Client: The target is an ArnR1-like winged helix-turn-helix domain-containing protein from the TACK group: MEPLRSKRTPYEIVWQILDYCRKPRKLTQIIQACNLNTSRAKKYLELLISKEMLSKNEEKYKTTKKGLNYLNLMQEVYQALFS

The starting nanobody is: EVQLVESGGGLVQPGGSLRLSCAASGRLDNILFMGWYRQAPGKGRELVAGILVLADTTGYADSVKGRFTISRDNAKNTLYLQMNSLRPEDTAVYYCAFTLSRRRGGDYENVDYWGQGTLVTVSS

Here is the predicted structure of the unmutated complex.
Amino acid sequence: MEPLRSKRTPYEIVWQILDYCRKPRKLTQIIQACNLNTSRAKKYLELLISKEMLSKNEEKYKTTKKGLNYLNLMQEVYQALFS
Amino acid sequence: EVQLVESGGGLVQPGGSLRLSCAASGRLDNILFMGWYRQAPGKGRELVAGILVLADTTGYADSVKGRFTISRDNAKNTLYLQMNSLRPEDTAVYYCAFTLSRRRGGDYENVDYWGQGTLVTVSS
């Protein structure tokens, strides 16, 4: 049993954001659902947008088709690490 | 347009080693994923080793852990697969695969570019 996790890896954070944003989400929703602070959330969102993994429309963030494909690749690699 | 060219395949005895290389023809900017897949006769294509650049994660198929090592030379845009302690079940066509953040064509596949493959045969 894993008692507690003090910190998430970049993998977990990227996965959570891309998965949550399959539907359009506002910044405040992302902060709450992904358990991030505003500064950290903005940093990841800007990175993911710059890599075309997310798009922003009318203050909502949505995972792009490329972002969905990246989620699939992340899952394949994740299974290889923990299988 | 990007073309990937694999090299380093061949015939090798069980227990031997090979090093595969994948050289990119063209400019590779904003790489998100680099990996090696393989396809044995009559089987589907499977991920052998991969690097998730944004997620800072490297993974290996359970069947190759401890024997294979993926690496890259950022200066040359070259991906490598060092294969040690080779077994007959490693016999397959090996493909390198890249995903970039900006791609001209869209589809539903996880990989943007595939190499044409290099055959690895492990037999006594």

Consultant: The structures and outcomes here are all computed predictions, not measurements.

Client: Is a binder with Phe33Leu, Val53Tyr and Asn110Trp worse at binding than the starting one?

Consultant: Yes, it is predicted to be worse. Originally, binder Phe33 and Asn110 rest against target Leu73, while Val53 grazes target Tyr70. The candidate has no reliable placement, so contacts cannot identify a culprit. The start remains the working design.

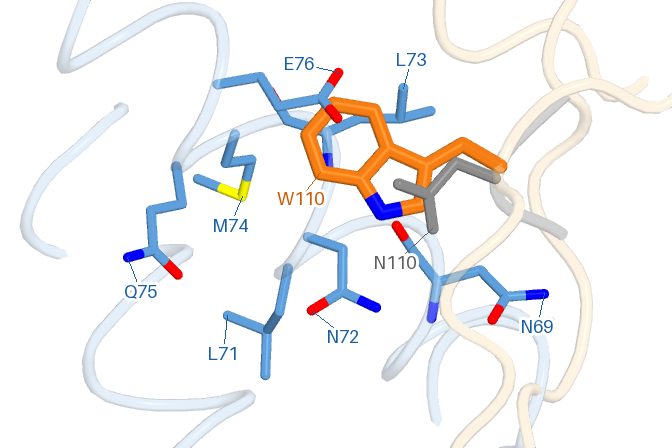
Asn110Trp overlaid on the earlier pose near target Asn69, Leu73 and Glu76, with the old side chain gray, the new one orange and target residues blue. Dashes in these pictures mark polar contacts in a single prediction; the discussion ignores those that don't recur across predictions.

Client: Tell me what Val53Tyr, Ser101Lys and Asn110Phe do to affinity.

Consultant: They lower predicted affinity and leave the binding position uncertain. In the binder's CDR3 loop, Ser101 lies against target Lys51, so a lysine there might meet charge repulsion, though the other edits could also matter.

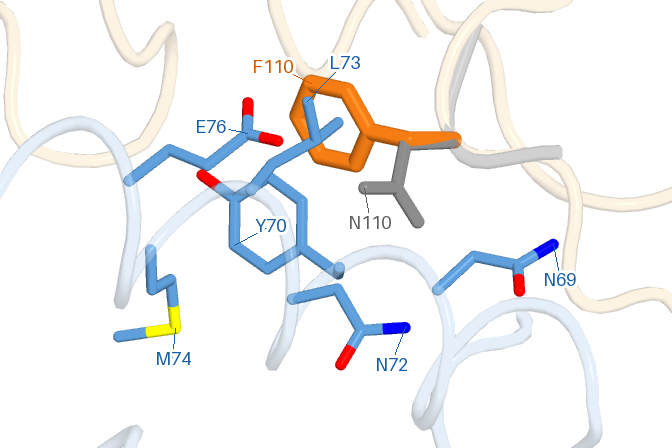
Asn110Phe overlaid on the earlier pose near target Asn69, Asn72 and Leu73.

Client: Is the Leu52Tyr, Tyr108Asn candidate a weaker or stronger partner?

Consultant: Weaker, the predictions suggest, with no dependable pose. Binder Leu52, in CDR2, occupies a largely hydrophobic patch of target Tyr11, Tyr70, Leu73, Met74 and Val77, where burying a hydroxyl may be costly. The other edit removes a ring that leans on target Lys65.

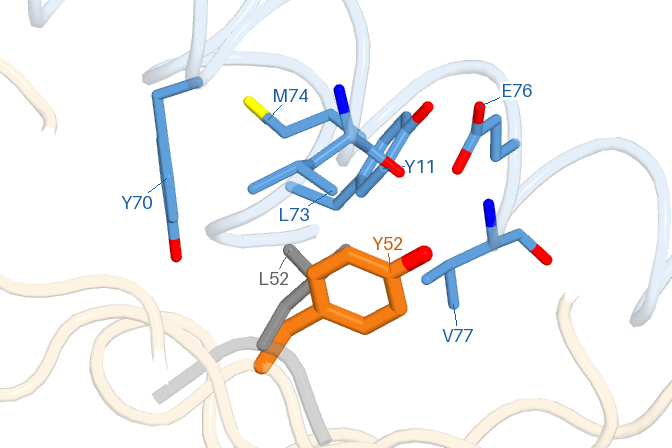
Leu52Tyr overlaid on the earlier pose among target Tyr11, Tyr70, Met74 and Val77.

Client: With Leu54Tyr and Asp107Glu, would the binder hold on more firmly?

Consultant: No, about as firmly as before, as modelled. Binder residue 54 trades target Leu47 for Met53, keeping its contact with Lys51 and its backbone hydrogen bond to Tyr70. Binder residue 107 loses its backbone bond to target Asn69. Neither edit is kept.

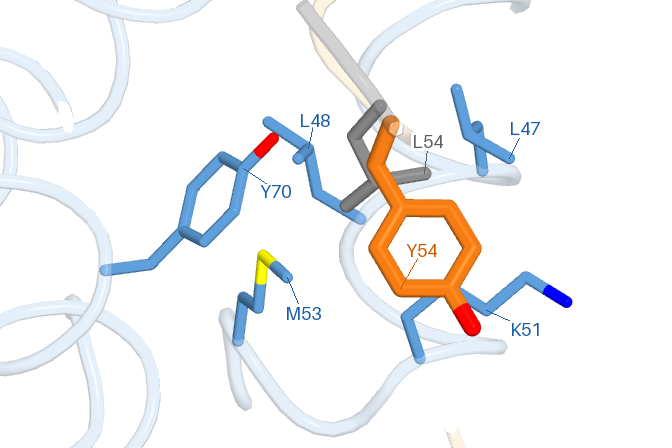
Leu54Tyr beside target Leu47, Lys51, Met53 and Tyr70.

Client: What do Leu52Lys and Ala55Tyr do to the strength of the complex?

Consultant: They are expected to weaken it, and no clear arrangement emerges. Binder Ala55 touches target Tyr11, but the likelier problem is Lys52, which would put a charge into the hydrophobic patch that leucine fills.

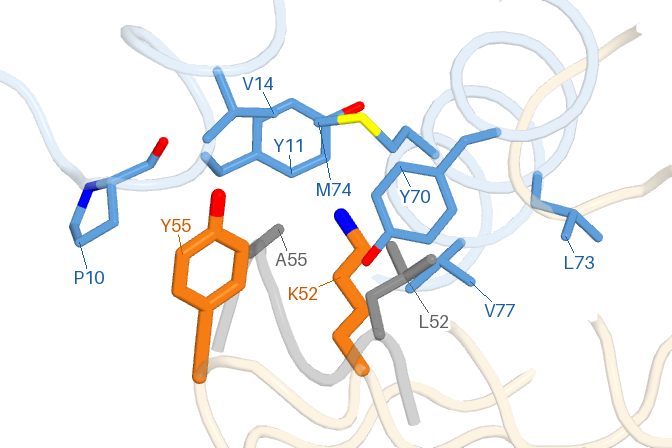
Ala55Tyr and Leu52Lys overlaid on the earlier pose near target Tyr11, Met74 and Val77.

Client: Would Leu100Glu and Arg102Asp tighten or loosen the grip?

Consultant: Loosen it, by prediction. Binder Leu100 makes a backbone hydrogen bond to target Lys66, and Arg102 skims target Glu52 and Lys66. The edits make CDR3 more negative, but with both charges nearby and no trustworthy new pose, the cause is unclear.

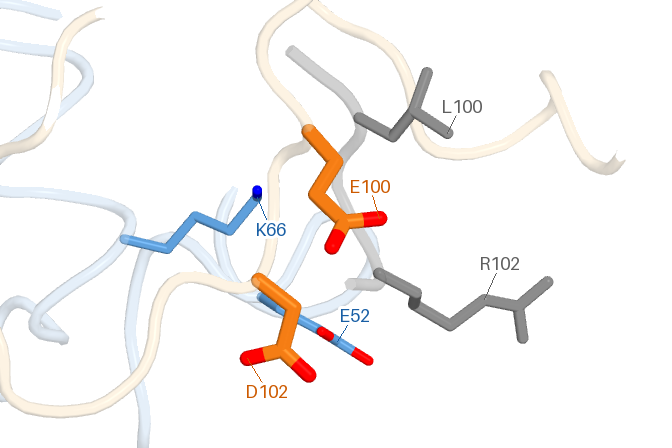
Arg102Asp and Leu100Glu overlaid on the earlier pose near target Glu52 and Lys66.

Client: Is the Phe33Tyr, Leu54Pro, Thr58Val candidate worse at binding than the working design?

Consultant: Yes, its computed binding is worse and its placement doubtful. Binder Leu54 nestles against target Leu47, Lys51 and Tyr70, with a backbone bond to Tyr70, and proline might distort that stretch. The edits also add a hydroxyl near target Leu73 and remove one near Val77 and Leu81.

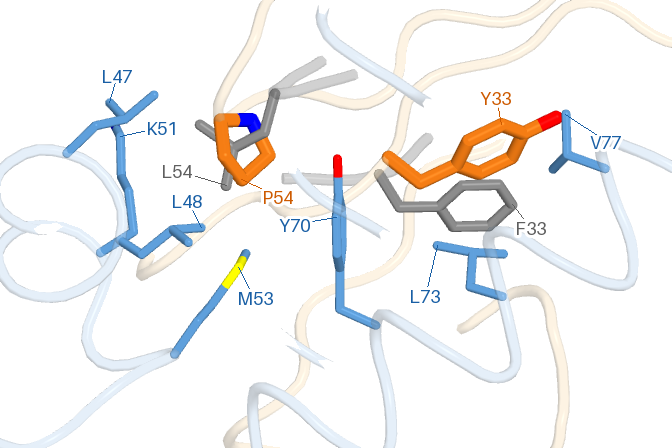
Leu54Pro and Phe33Tyr near target Leu47, Lys51, Tyr70 and Leu73.

Client: Tell me what Tyr108Pro and Asn110Tyr do to affinity.

Consultant: They leave predicted affinity about unchanged. Binder Pro108 still meets target Lys65, adding Lys66 and a backbone bond to Asn69. Binder Tyr110 keeps target Leu73, reaches Asn69 and hydrogen-bonds to Glu76. These extra contacts bring no clear benefit, and the working design stays.

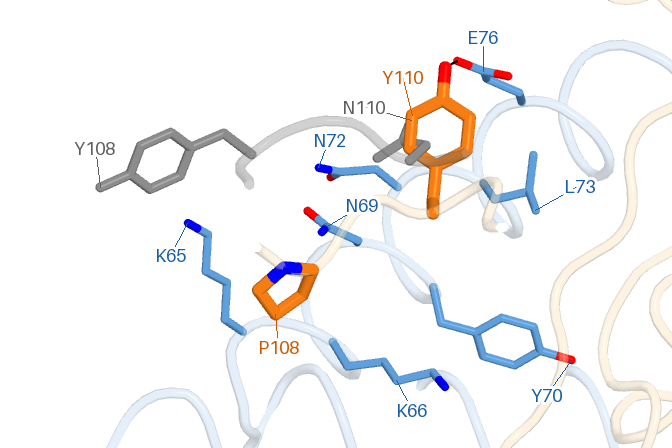
Asn110Tyr and Tyr108Pro beside target Lys65, Asn69, Leu73 and Glu76.

Client: Do Val53His, Tyr108Phe and Asn110Asp make a weaker or stronger partner?

Consultant: Weaker, it appears from the prediction, which settles on no pose. Binder Asp110 would bring a charge alongside target Leu73, possibly unfavorably. That cannot be separated from adding histidine near target Tyr70 or removing the hydroxyl of binder Tyr108.

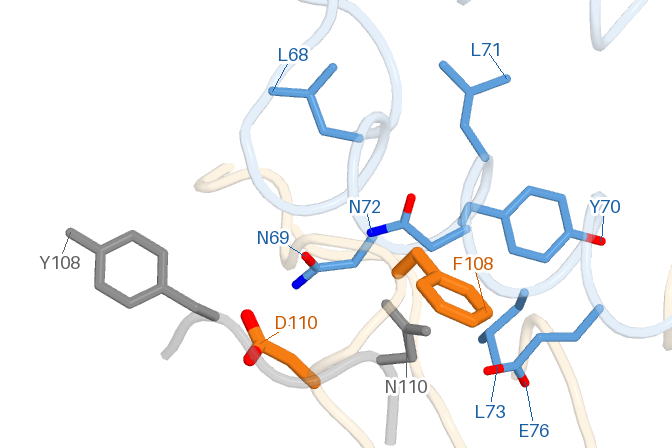
Tyr108Phe and Asn110Asp overlaid on the earlier pose near target Asn69, Leu73 and Glu76.

Client: Would Phe33Gln, Glu109Asp and Asp112Leu give a firmer hold?

Consultant: No, the modelled hold is about as firm, although the binder shifts. Its residue 33 moves from target Leu73 to Val77, residue 109 loses its backbone bond to target Asn69, and residue 112 its salt bridge with target Lys66. New contacts, including binder Leu32 against target Leu73, may compensate. These edits are not retained.

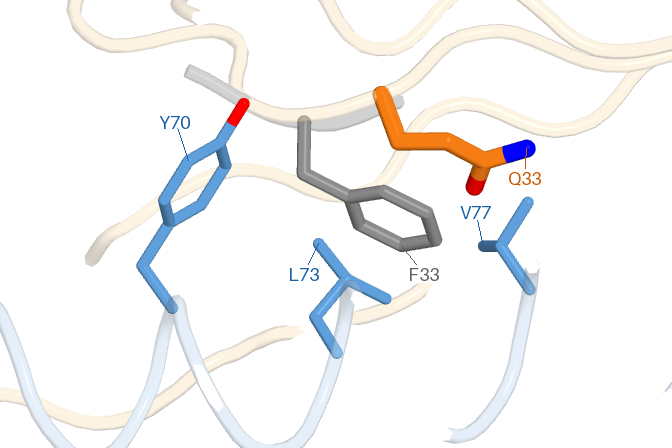
Phe33Gln beside target Tyr70, Leu73 and Val77.

Client: What do Phe33Lys, Tyr108Asp and Glu109His do to the complex's strength?

Consultant: They weaken the predicted complex, leaving its geometry unresolved. Lysine may be a poor replacement for the ring against hydrophobic target Leu73, but the binder residues meeting target Lys65 and Asn69 change too.

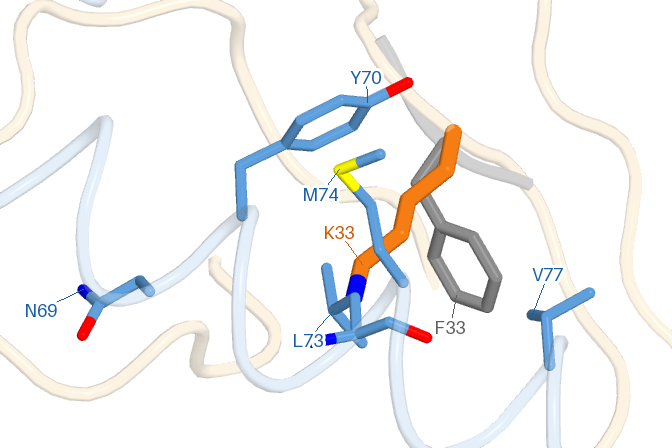
Phe33Lys overlaid on the earlier pose near target Tyr70, Leu73 and Val77.

Client: Would Ala55Trp, Asp107Glu and Tyr108Leu tighten or loosen the grip?

Consultant: Tighten it, according to the prediction. Where binder Ala55 reaches only target Tyr11, tryptophan spreads across Pro10, Tyr11, Val14, Tyr44 and Leu47, with a backbone bond to Tyr11. Binder Glu107 forms a salt bridge with target Lys65 in place of the Asn69 bond, while Leu108 merely brushes target Asn69.

Nearby, binder Leu52 and Leu54 gain backbone bonds to target Tyr11 and give up interactions with Tyr70. Covering more hydrophobic surface plausibly helps, though no edit is tested alone. All three enter the working design.

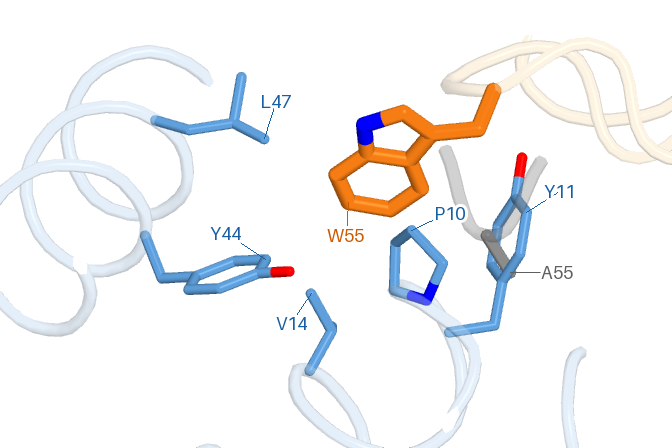
Ala55Trp among target Pro10, Tyr11, Val14, Tyr44 and Leu47, with the old binder overlaid on the new pose.

Client: Is the Val53Tyr, Thr57Ser candidate worse at binding than this working design?

Consultant: No, it is predicted to be far better. Binder Val53 only grazes target Tyr11, whereas tyrosine lies against target Met53 and Tyr70 and makes backbone bonds to Tyr11 and Tyr70. Binder Ser57 preserves threonine's contacts with target Tyr11 and Phe82 and adds hydrogen bonding to Tyr11.

Together they may anchor CDR2 better, and both are kept. Val53Tyr also appears in earlier losing candidates, so the accompanying residues seem to matter.

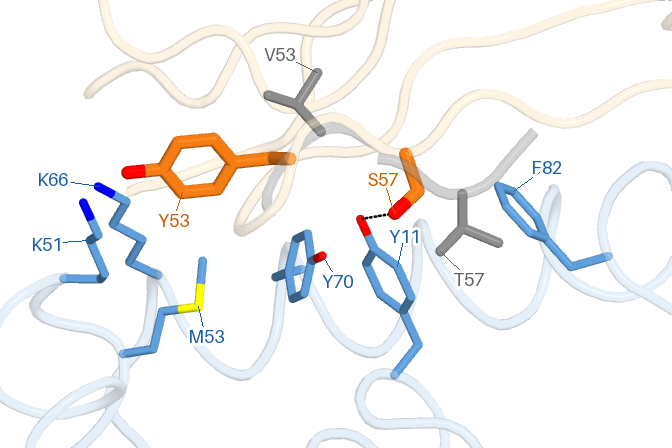
Val53Tyr and Thr57Ser beside target Tyr11, Met53, Tyr70 and Phe82.

Client: Tell me what Phe33Glu and Asn110Thr do to affinity.

Consultant: They lower expected affinity sharply, with no credible placement. In CDR1, binder Phe33 now covers target Leu73, Val77 and Leu81, a greasy surface that probably disfavors a carboxylate. Replacing binder Asn110, which touches target Asn69, may contribute.

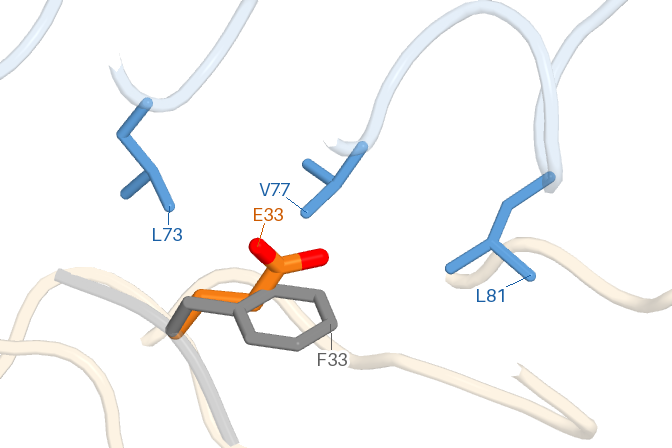
Phe33Glu overlaid on the earlier pose near target Leu73, Val77 and Leu81.

Client: Is the Leu52Phe, Trp55Ile, Leu108Tyr candidate a weaker or stronger partner?

Consultant: Stronger, it appears in the modelling. Binder Phe52 keeps leucine's packing against target Tyr11, Tyr70 and Phe82 and adds Leu73, Met74 and Val77, suggesting that a larger nonpolar side chain fills this patch better. The restored binder Tyr108 leaves target Lys65 but keeps Lys66, hydrogen-bonds to target Glu52 and makes a backbone bond to Asn69.

There are losses too. Binder Ile55 retains target Pro10 and Tyr11 but not Val14 or Leu47, and binder Tyr53 loses its backbone bonds and its contact with target Met53. Credit goes to the edits as a set, and all are carried forward.

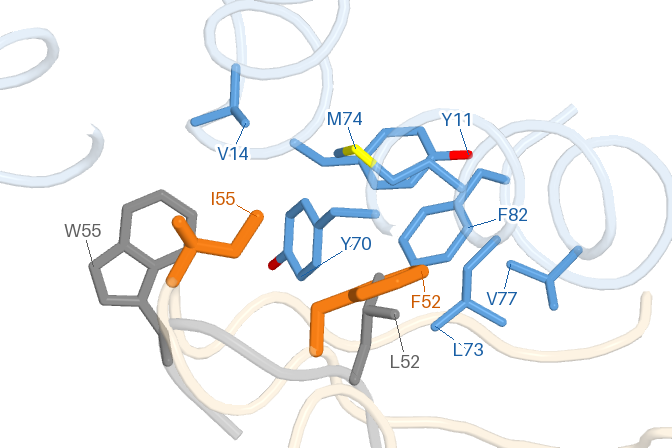
Leu52Phe and Trp55Ile among target Tyr11, Tyr70, Met74, Val77 and Phe82.

Client: With Ile55Gly, Ser57Ile and Asn110Leu, would the binder hold on more firmly?

Consultant: No, far less firmly by prediction, and its position is uncertain. Glycine removes the side chain resting on target Pro10 and Tyr11, and isoleucine might crowd the spot where serine lightly meets those residues and Phe82. Leucine also cannot reproduce binder Asn110's hydrogen bond to the backbone of target Asn69.

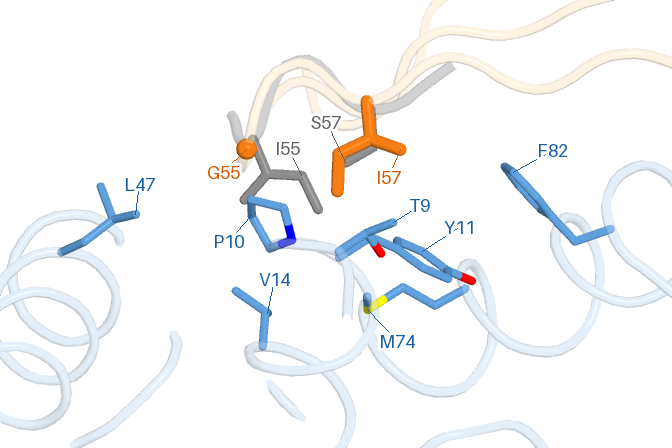
Ser57Ile and Ile55Gly near target Pro10, Tyr11 and Phe82.

Client: What do Leu32Trp, Phe33Trp and Ser101Thr do to the strength of the complex?

Consultant: They greatly weaken it, as computed. Binder Trp32 extends beyond target Tyr70 and Leu73 to Met53, Lys66 and Asn69. Binder Thr101 hydrogen-bonds to target Asn69, where serine only skims Lys66. However, binder Trp33 keeps only target Val77, losing Leu73 and Leu81.

Binder Phe52 also loses target Phe82, and the binder's framework residues Leu47 and Tyr60 lose target Val77 and Leu81, respectively. The bulky rings may pry that end of the interface apart. The edits are dropped.

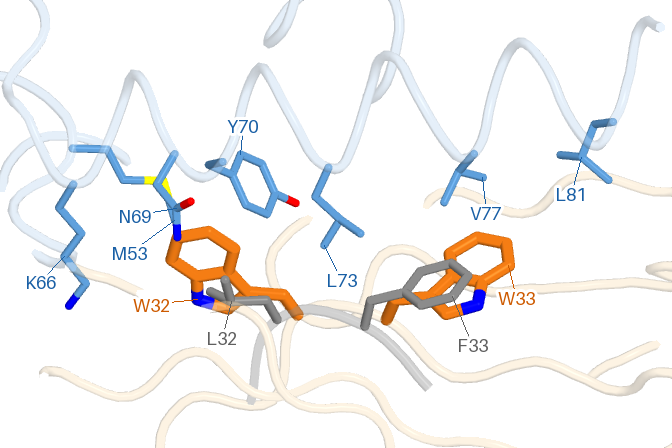
Leu32Trp and Phe33Trp beside target Tyr70, Leu73, Val77 and Leu81.

Client: Which design comes out best overall?

Consultant: The one carrying Leu52Phe, Val53Tyr, Ala55Ile, Thr57Ser and Asp107Glu relative to the start. It is predicted to bind far better, with a confidently modelled interface: EVQLVESGGGLVQPGGSLRLSCAASGRLDNILFMGWYRQAPGKGRELVAGIFYLIDSTGYADSVKGRFTISRDNAKNTLYLQMNSLRPEDTAVYYCAFTLSRRRGGEYENVDYWGQGTLVTVSS

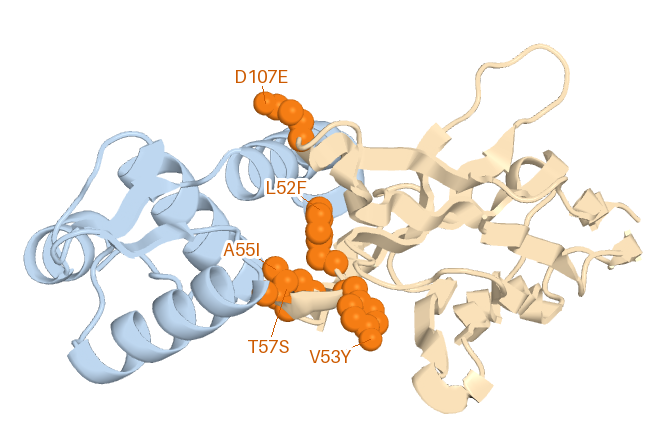
The whole final complex, with the target pale blue, the binder pale orange and side chains differing from the start as orange spheres.

Client: What does this target want from a binder?

Consultant: The predictions favor nonpolar coverage of target Tyr11 and the surface from Tyr70 to Phe82. Binder Phe52 is central, supported by Leu32, Phe33 and Leu47, with Thr99 against target Leu73. Binder Leu54 and Ile55 extend that coverage toward target Met53 and Pro10. Binder Tyr53 and the small Ser57 are favored as a pair, although their final contacts do not explain why.

At the edges, the favored design uses hydrogen bonds: binder Tyr108 to target Glu52 and Asn69, binder Asn110 to target Asn69, and binder Tyr60 to target Leu81, backbone to backbone.

The predictions argue against polar groups at binder position 52, charges at 33, paired tryptophans at 32 and 33, proline at 54 and glycine at 55. Each caution is inferred from combined edits, and extra contacts alone do not guarantee better predicted binding.